Student: The target is 30S ribosomal protein S6 from Fungi incertae sedis: MPFYELVCISRARLSEPNLADLLRKTATQVMERGGVVRGFENMGEQALPYRMKRHQTYHSEGRYWLMHFDANPNTLTTMDAKLRVDPRVIRHTFIKLGSKLEDVVARPDKT

The starting antibody Fv, numbered sequentially along each chain, is: VH: EVQLVESGGGLVQPGGSLRLSCAASGFSISLYFMSWVRQAPGKGLEWVSLIDILEQTSYADSVKGRFIISRDNSKNTLYLQMNSLRAEDTAVYYCARRGRSLAFDVWGQGTTVTVSS VL: DIQLTQSPSFLSASVGDRVTITCRASQGIGRYLAWYQQKPGKAPKLLIYGASSLQSGVPSRFSGSGSGTEFKLTISSLQPEDFATYYCQQSYGPTTFTFGQGTRLEIK

Co-folded model of the target and the binder:
């Protein structure tokens, strides 16, 4: 099962329960399809590099967070669709880190 | 100012129970993975337990079935319920916050648990 | 599970020395390795995260390197306050988080 990183920018100043709900729903999609969530990183609220329009609203700040997970590629399609329509999400990007846990851990460190 | 403060340690007999508390300030524990790490006298660090933002839990094999990690978001407090205590559970218990690259970036000062007959 | 072995377990050095501590993992862990400093009676303090990234407030004489299975912590010019025990820690495993056995650094 490939290893991925989700980088997500959500709306700034979401209430604690609202942000937790977003993270929970995202993790649940991975686990319901047989994947494994390894962890989240909360990177706090930050100014965006440029003003972004999303869901008919302009944003100049966002809440940055990451999720590390193992999943089949088909799971990413479902996650992408859900994140794209969620009004709390400004931007998201999937980064493939490896095709198996062994491949990721054996890979030379680079870039 | 980000801070973690443990309490609830003490002397207990084998087979007994204790509940540790870790009060957080300067951040919300509901948005972070939180962990307990212990250190026996004169020994190294040993990870004990983790709770994620979905309140899913994981435990080291040495404590599985005896310890229960939990949290109360309204009090911004992490707990460790320790049951069926053994002499090898004697340690300083730290709570810790998971940060960047999944490292533990914030630690409390620790609370001491002594299991002795 | 992933085991971490530090070498040396004990090191005696003088102020001003360059010191290197090695951490070896039983399997590849990418860059998911952290280094901590601990002084007697105190909590551990994060020095390095992600194998090589310096935590805020940590002096630049500390540096980390490596990936995969072999990692190093280097202190470029040892200061009196650097005499402590150092631990590596892997955070790669989904259900386990292991520490190295520690390296005690003492004044010669």
């Amino acid at each position: 099962m490939p290893f991925y990183e989700l980088v997500c920018i959500s709306r700034a100043r979401l209430s604690e329960p609202n942000l937790a709900d977003l993270l929970r729903k995202t993790a649940t999609q991975v686990m319901e399809r047989g994947g494994v969530v390894r962890g989240f990183e909360n990177m706090g609220e930050q100014a965006l590099p440029y003003r972004m329009k999303r869901h008919q609203t302009y944003h100049s700040e966002g809440r940055y967070w990451l999720m590390h997970f193992d999943a089949n590629p088909n799971t990413l399609t479902t996650m992408d669709a859900k994140l794209r329509v969620d009004p709390r999400v400004i931007r998201h990007t999937f980064i493939k880190l490896g095709s198996k846990l062994e491949d990721v851990v054996a890979r030379p460190d680079k870039t | 100012e980000v801070q973690l403060v443990e309490s609830g340690g003490g002397l207990v007999q084998p087979g007994g129970s204790l509940r540790l508390s870790c009060a957080a300030s300067g951040f919300s524990i509901s948005l972070y993975f939180m962990s307990w790490v212990r250190q026996a006298p004169g020994k190294g660090l040993e990870w004990v337990s983790l709770i994620d933002i979905l309140e899913q839990t994981s435990y080291a094999d040495s404590v599985k079935g005896r310890f229960i990690i939990s949290r109360d978001n309204s009090k911004n407090t992490l707990y460790l319920q320790m049951n069926s205590l053994r002499a090898e559970d004697t340690a300083v218990y730290y709570c810790a916050r998971r940060g960047r690259s999944l490292a533990f970036d914030v630690w409390g000062q620790g609370t001491t648990v002594t299991v002795s007959s | 599970d992933i085991q971490l072995t530090q070498s040396p377990s004990f090191l005696s050095a003088s102020v001003g020395d360059r010191v290197t501590i090695t951490c070896r993992a039983s399997q590849g862990i990418g860059r998911y390795l952290a280094w901590y400093q601990q002084k007697p009676g105190k909590a551990p303090k994060l020095l390095i995260y992600g194998a090589s990234s310096l935590q805020s407030g940590v002096p630049s004489r500390f540096s980390g390197s490596g990936s995969g299975t072999e990692f190093k912590l280097t202190i470029s010019s040892l200061q009196p306050e650097d005499f402590a025990t150092y631990y590596c820690q892997q955070s790669y495993g989904p259900t386990t988080f292991t520490f190295g056995q520690g390296t005690r650094l003492e004044i010669k």

All structures and substitution effects here are computed predictions, not measurements.

The first step pairs VH G99F with VL I29V. VH Gly99 grazes target Glu41, while VL Ile29 has no steady contact. How does binding change?

Tutor: Predicted binding erodes, so the starting design stays. No reliable pose emerges. Phenylalanine may crowd CDR-H3, but either substitution could be responsible.

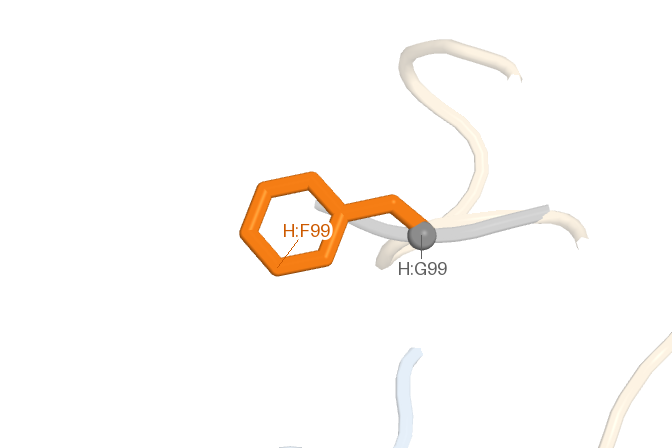
VH G99F is overlaid on the earlier pose, old residue gray and new orange, with no target residue (blue elsewhere) near enough to draw. Throughout, dashed lines are the polar contacts of just the one model drawn; the description keeps to bonds found in a majority of the models.

Student: VH Ile53 in CDR-H2 rests against target Leu23 and Phe40. Is binding better after I53L?

Tutor: No, it is predicted to be worse, and the pose is uncertain. Both side chains are hydrophobic, so this patch probably prefers isoleucine's shape.

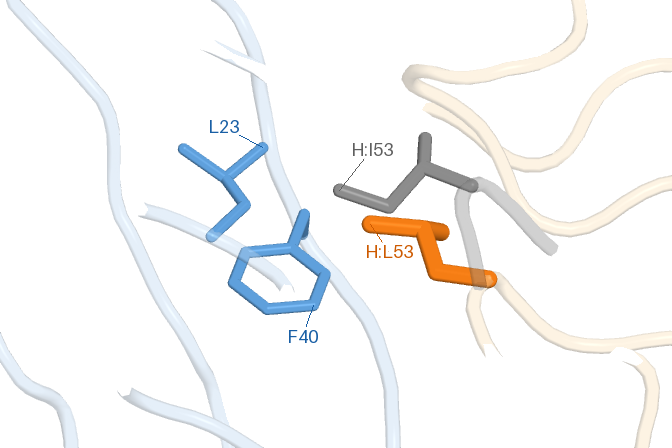
VH I53L is shown with target Leu23 and Phe40.

Student: VH Leu102 in CDR-H3 lies on target Gly39. What is expected of L102F?

Tutor: Binding is likely impaired, with no dependable pose. Glycine leaves the target's backbone exposed, and a rigid ring may fit against it less well.

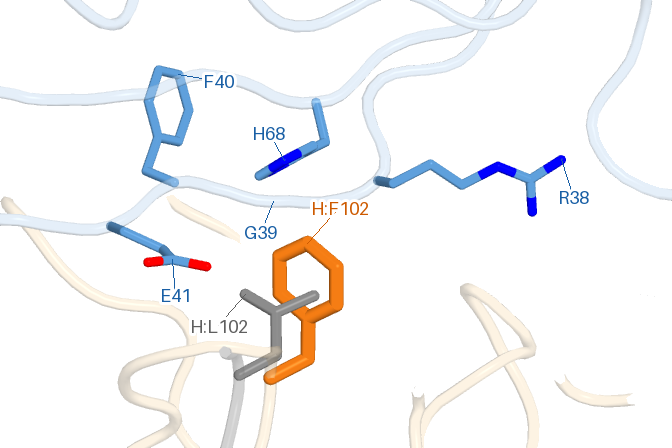
VH L102F is shown with target Arg38, Gly39, Phe40, Glu41 and His68.

Student: VH Leu31 touches target Leu19, and VH Leu54 meets target Arg24, Ala27 and Met31. What do L31S and L54W do together?

Tutor: They sharply erode predicted binding and leave the pose unresolved. Serine may give up hydrophobic packing, or tryptophan may crowd the target helix.

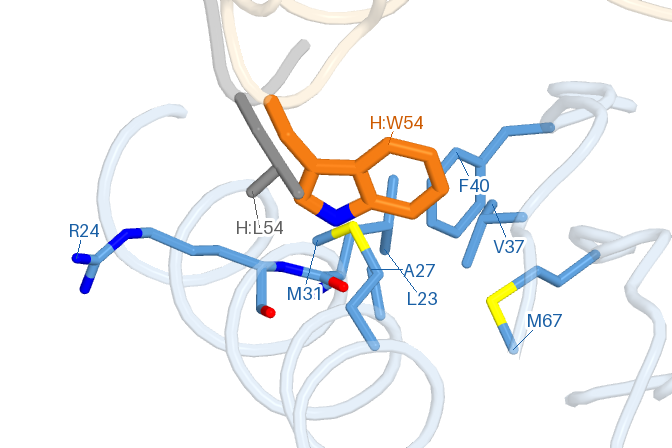
VH L54W is overlaid on the earlier pose near target Arg24, Ala27 and Met31.

Student: Is binding better with VH L31V and L102W, replacing the leucines on target Leu19 and Gly39?

Tutor: No, it is predicted to be far worse, without a trustworthy pose. Valine may be too short or tryptophan too bulky. The starting design remains the best design so far.

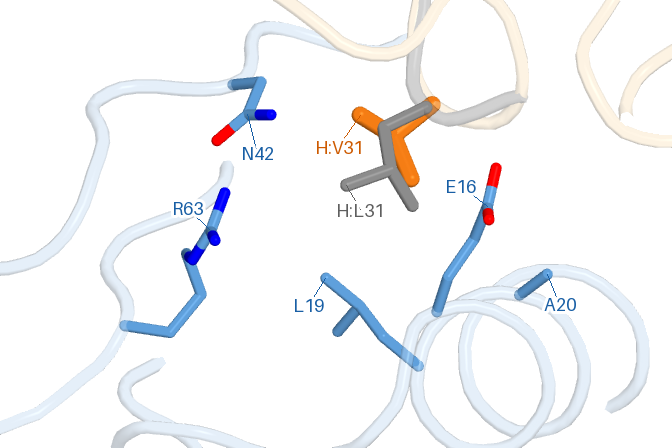
VH L31V is overlaid on the earlier pose near target Glu16, Leu19 and Ala20.

Student: Next come VH S30E and VL Y32F. VH Ser30 has no stable contact, while VL Tyr32 touches target Phe3 and hydrogen-bonds to target His68. What is expected?

Tutor: Binding is likely improved, and both carry forward. VH Glu30 meets target Ala20 and forms a salt bridge with target Arg24. VL Phe32 touches only target Phe3, which VL Tyr92 releases. The charge pairing may outweigh the lost hydrogen bond, though neither substitution is tested alone.

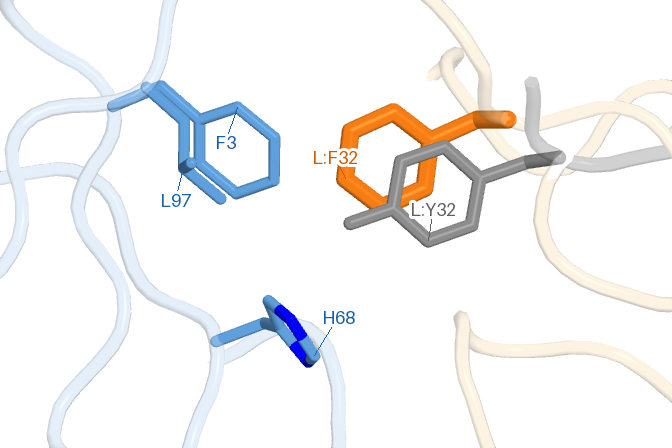
VL Y32F is shown with target Phe3, His68 and Leu97.

Student: VH Ser101 makes a backbone hydrogen bond to target Glu41. How does S101G affect binding?

Tutor: It boosts predicted binding and is kept. The bond survives, since it needs no side chain. The contacts don't explain the gain, though glycine may let the loop bend more easily.

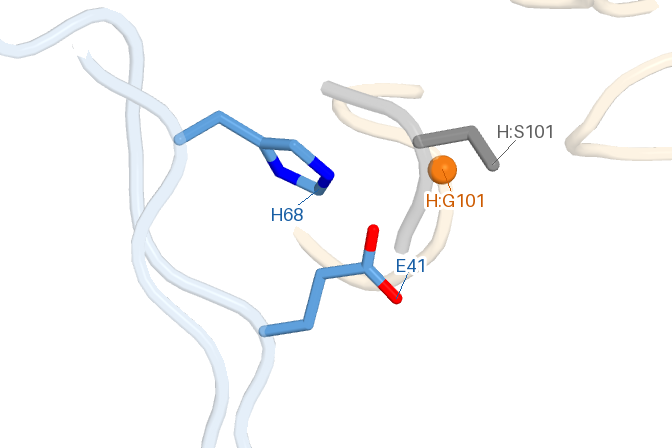
VH S101G is shown with target Glu41 and His68.

Student: VH Ser28 in CDR-H1 now sits against target Glu16. Is binding better after S28V?

Tutor: No, it is modelled as worse, so serine stays. Valine still touches target Glu16, but VH Leu31 loses a backbone hydrogen bond to target Asn42. A small polar residue probably suits the acidic neighbor better.

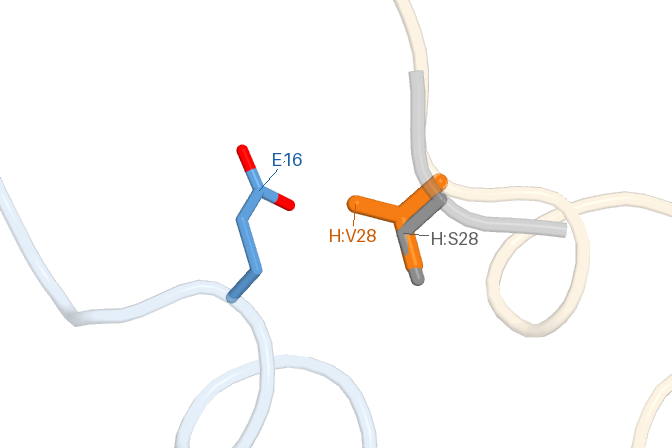
VH S28V is shown with target Glu16.

Student: VH Arg100 leans on target Met43, and VL Pro94 brushes target Val36. What is the outlook for VH R100L with VL P94I?

Tutor: Binding is likely improved over the best design so far, and both stay. VH Leu100 only skims target Glu41 and Met43, but VL Ile94 packs against target Val36 and Arg38, and VL Tyr92 gains packing on that arginine. Fuller CDR-L3 contact is plausible as a cause, but is not isolated.

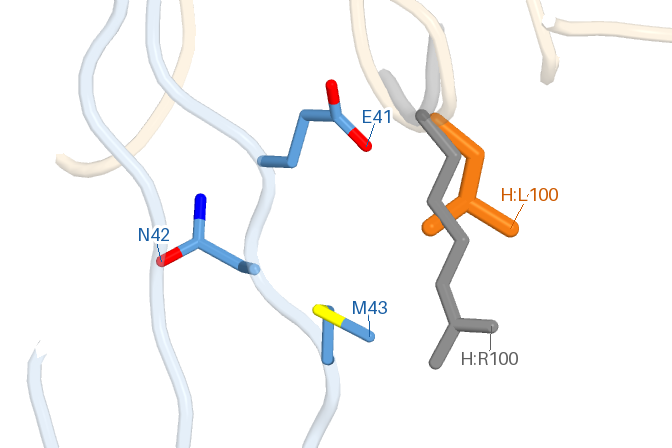
VH R100L is shown with target Glu41, Asn42 and Met43.

Student: VL G30L and G93T replace glycines that lack steady target contacts. What happens to binding?

Tutor: It strengthens in the prediction, and both are retained. VL Leu30 reaches target Phe3 and Val104, while VL Thr93 finds no lasting partner. Covering that hydrophobic patch may help, although threonine could also contribute by stiffening its loop.

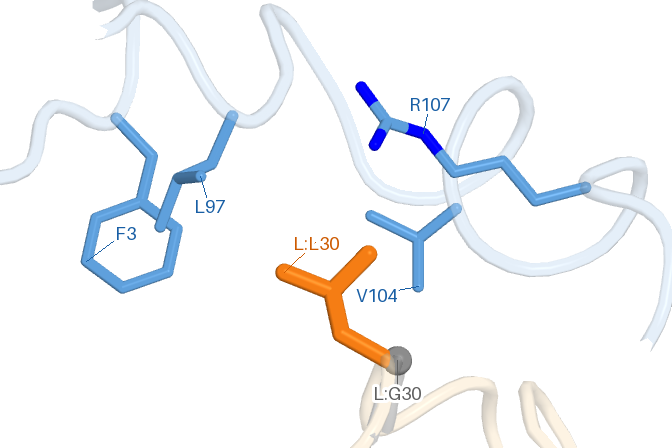
VL G30L is shown with target Phe3, Leu97, Val104 and Arg107, the old binder overlaid on the new pose.

Student: VH Ser28 touches target Glu16, VH Glu30 meets target Ala20 and Arg24, and VH Gly99 grazes target Phe40 and Glu41. Is binding better after S28K, E30Q and G99N?

Tutor: No, it is predicted to be far worse, and all are dropped. The pose is unreliable. Neutral glutamine cannot keep the salt bridge, but lysine's length or the loss of glycine could also matter.

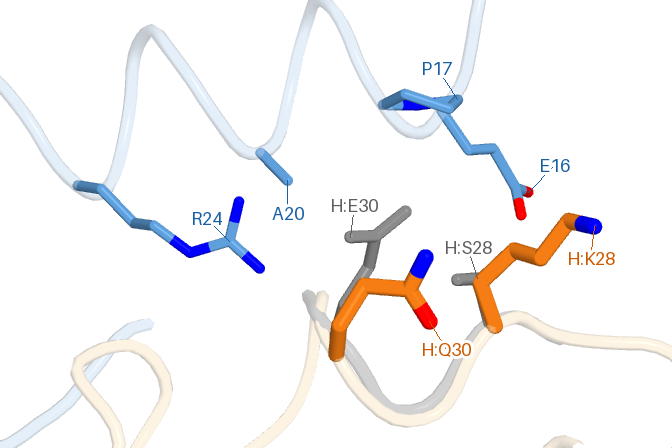
VH E30Q and S28K are overlaid on the earlier pose near target Glu16, Pro17, Ala20 and Arg24.

Student: What is expected of VH G99A with VL L30I? The glycine skims target Phe40 and Glu41, and the leucine covers target Phe3 and Val104.

Tutor: Binding is likely much impaired, so neither stays. VH Ala99 keeps those light contacts, but the pose shifts, VL Ile30 misses target Val104, and VH Leu31 loses contact with target Glu16. Every step replacing VH Gly99 fares worse, suggesting that the loop needs glycine, though other substitutions always accompany the change.

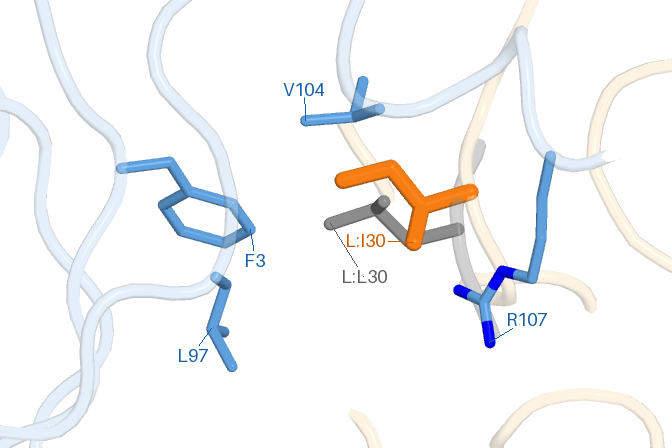
VL L30I is shown with target Phe3, Leu97, Val104 and Arg107.

Student: VH Gln56 rests on target Met31, and VL Phe32 now contacts target Phe3, His68 and Leu97. How do VH Q56Y and VL F32Y change binding?

Tutor: They greatly weaken predicted binding and are discarded. VH Tyr56 still meets target Met31, and VH Phe33 gains target Val37. VL Tyr32 regains the hydrogen bond to target His68 but loses target Leu97. These contacts don't explain so large a drop.

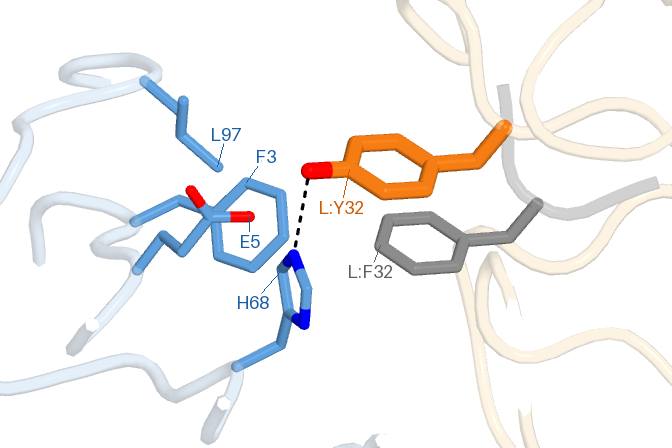
VL F32Y is shown with target Phe3, Glu5, His68 and Leu97.

Student: VH Ser58 has no consistent target contact. Is binding better after S58Y?

Tutor: Not better; it is predicted to be about unchanged, so serine stays. Tyrosine also makes no steady contact, which probably explains the tolerance.

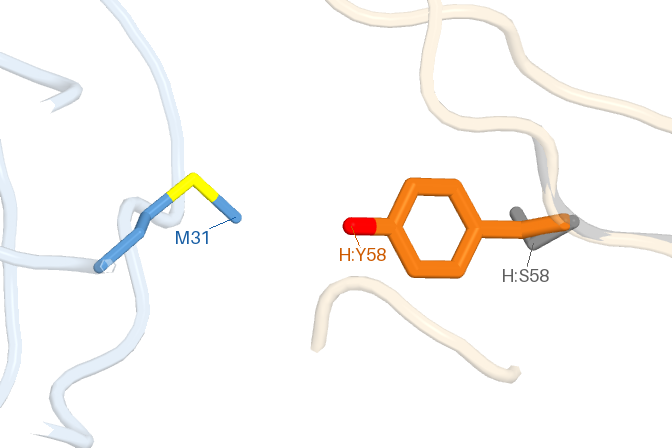
VH S58Y is shown with target Met31.

Student: What is expected of VH Q56I, replacing the glutamine against target Met31?

Tutor: Binding is likely far weaker than in the best design so far, so glutamine stays. Isoleucine holds no steady contact, and the pose moves. Glutamine's flexible reach or polar tip may supply something that isoleucine, and perhaps tyrosine, cannot.

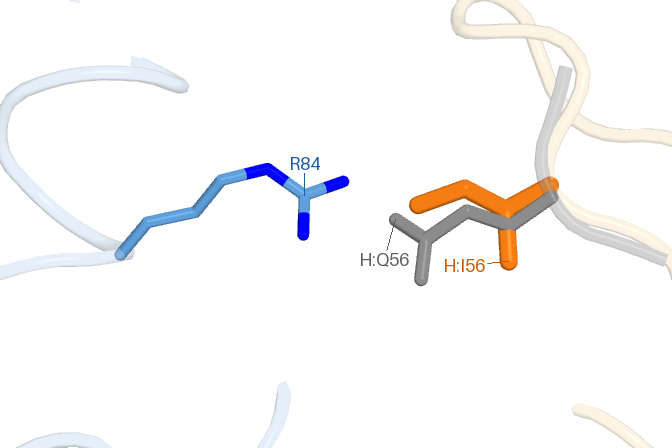
VH Q56I is shown with target Arg84, the old binder overlaid on the new pose.

Student: VH S58Y now comes with VL T96P and F97L. None of the old residues steadily touches the target. How does binding change?

Tutor: Predicted binding gets a boost, and all three are kept. VH Tyr58 brushes target Met31, while VL Pro96 and VL Leu97 make no steady contact. VH Phe33 gains target Val37, and VL Tyr92 loses its packing on target Arg38. Since S58Y alone changes little, the VL substitutions probably matter, perhaps by reshaping CDR-L3, with or without the tyrosine's help.

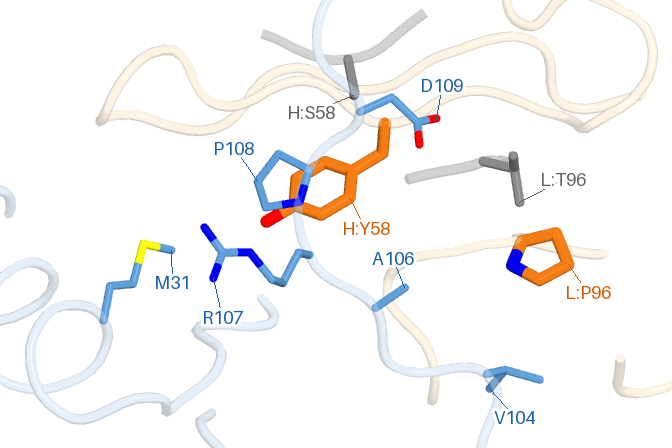
VH S58Y and VL T96P are shown with target Met31, Val104, Ala106, Arg107, Pro108 and Asp109.

Student: Which design is best overall?

Tutor: The one from that step, predicted to bind far better than the start: VH: EVQLVESGGGLVQPGGSLRLSCAASGFSIELYFMSWVRQAPGKGLEWVSLIDILEQTYYADSVKGRFIISRDNSKNTLYLQMNSLRAEDTAVYYCARRGLGLAFDVWGQGTTVTVSS VL: DIQLTQSPSFLSASVGDRVTITCRASQGILRFLAWYQQKPGKAPKLLIYGASSLQSGVPSRFSGSGSGTEFKLTISSLQPEDFATYYCQQSYTITPLTFGQGTRLEIK

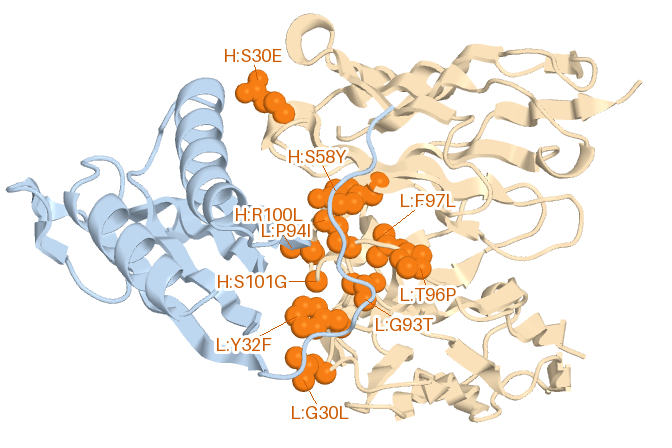
The final complex shows the target in pale blue, the binder in pale orange and side chains that differ from the start as orange spheres.

Student: What does this target want from a binder?

Tutor: The predictions favor closely fitted aliphatic side chains along the target helix: VH Leu31 on target Leu19, VH Ile53 on target Leu23 and nearby Phe40, and VH Leu54 on target Ala27 and Met31. Polar residues border them, with small VH Ser28 hydrogen-bonding to target Glu16, acidic VH Glu30 pairing with target Arg24, and flexible VH Gln56 against target Met31.

Along the target strand from Val37 to Glu41, they favor packing by VH Phe33 and VH Leu102, plus backbone-mediated hydrogen bonds involving VH Arg98, VH Gly101 and VL Tyr92. Around target Phe3, they favor hydrophobic cover from VL Leu30, Phe32 and Tyr92.

They disfavor leucine at VH 53, valine at VH 28, isoleucine at VH 56 and aromatic rings at VH 102. Less certainly, because the substitutions come in combination, they argue against shrinking VH Leu31, enlarging VH Leu54, neutralizing VH Glu30 or replacing VH Gly99.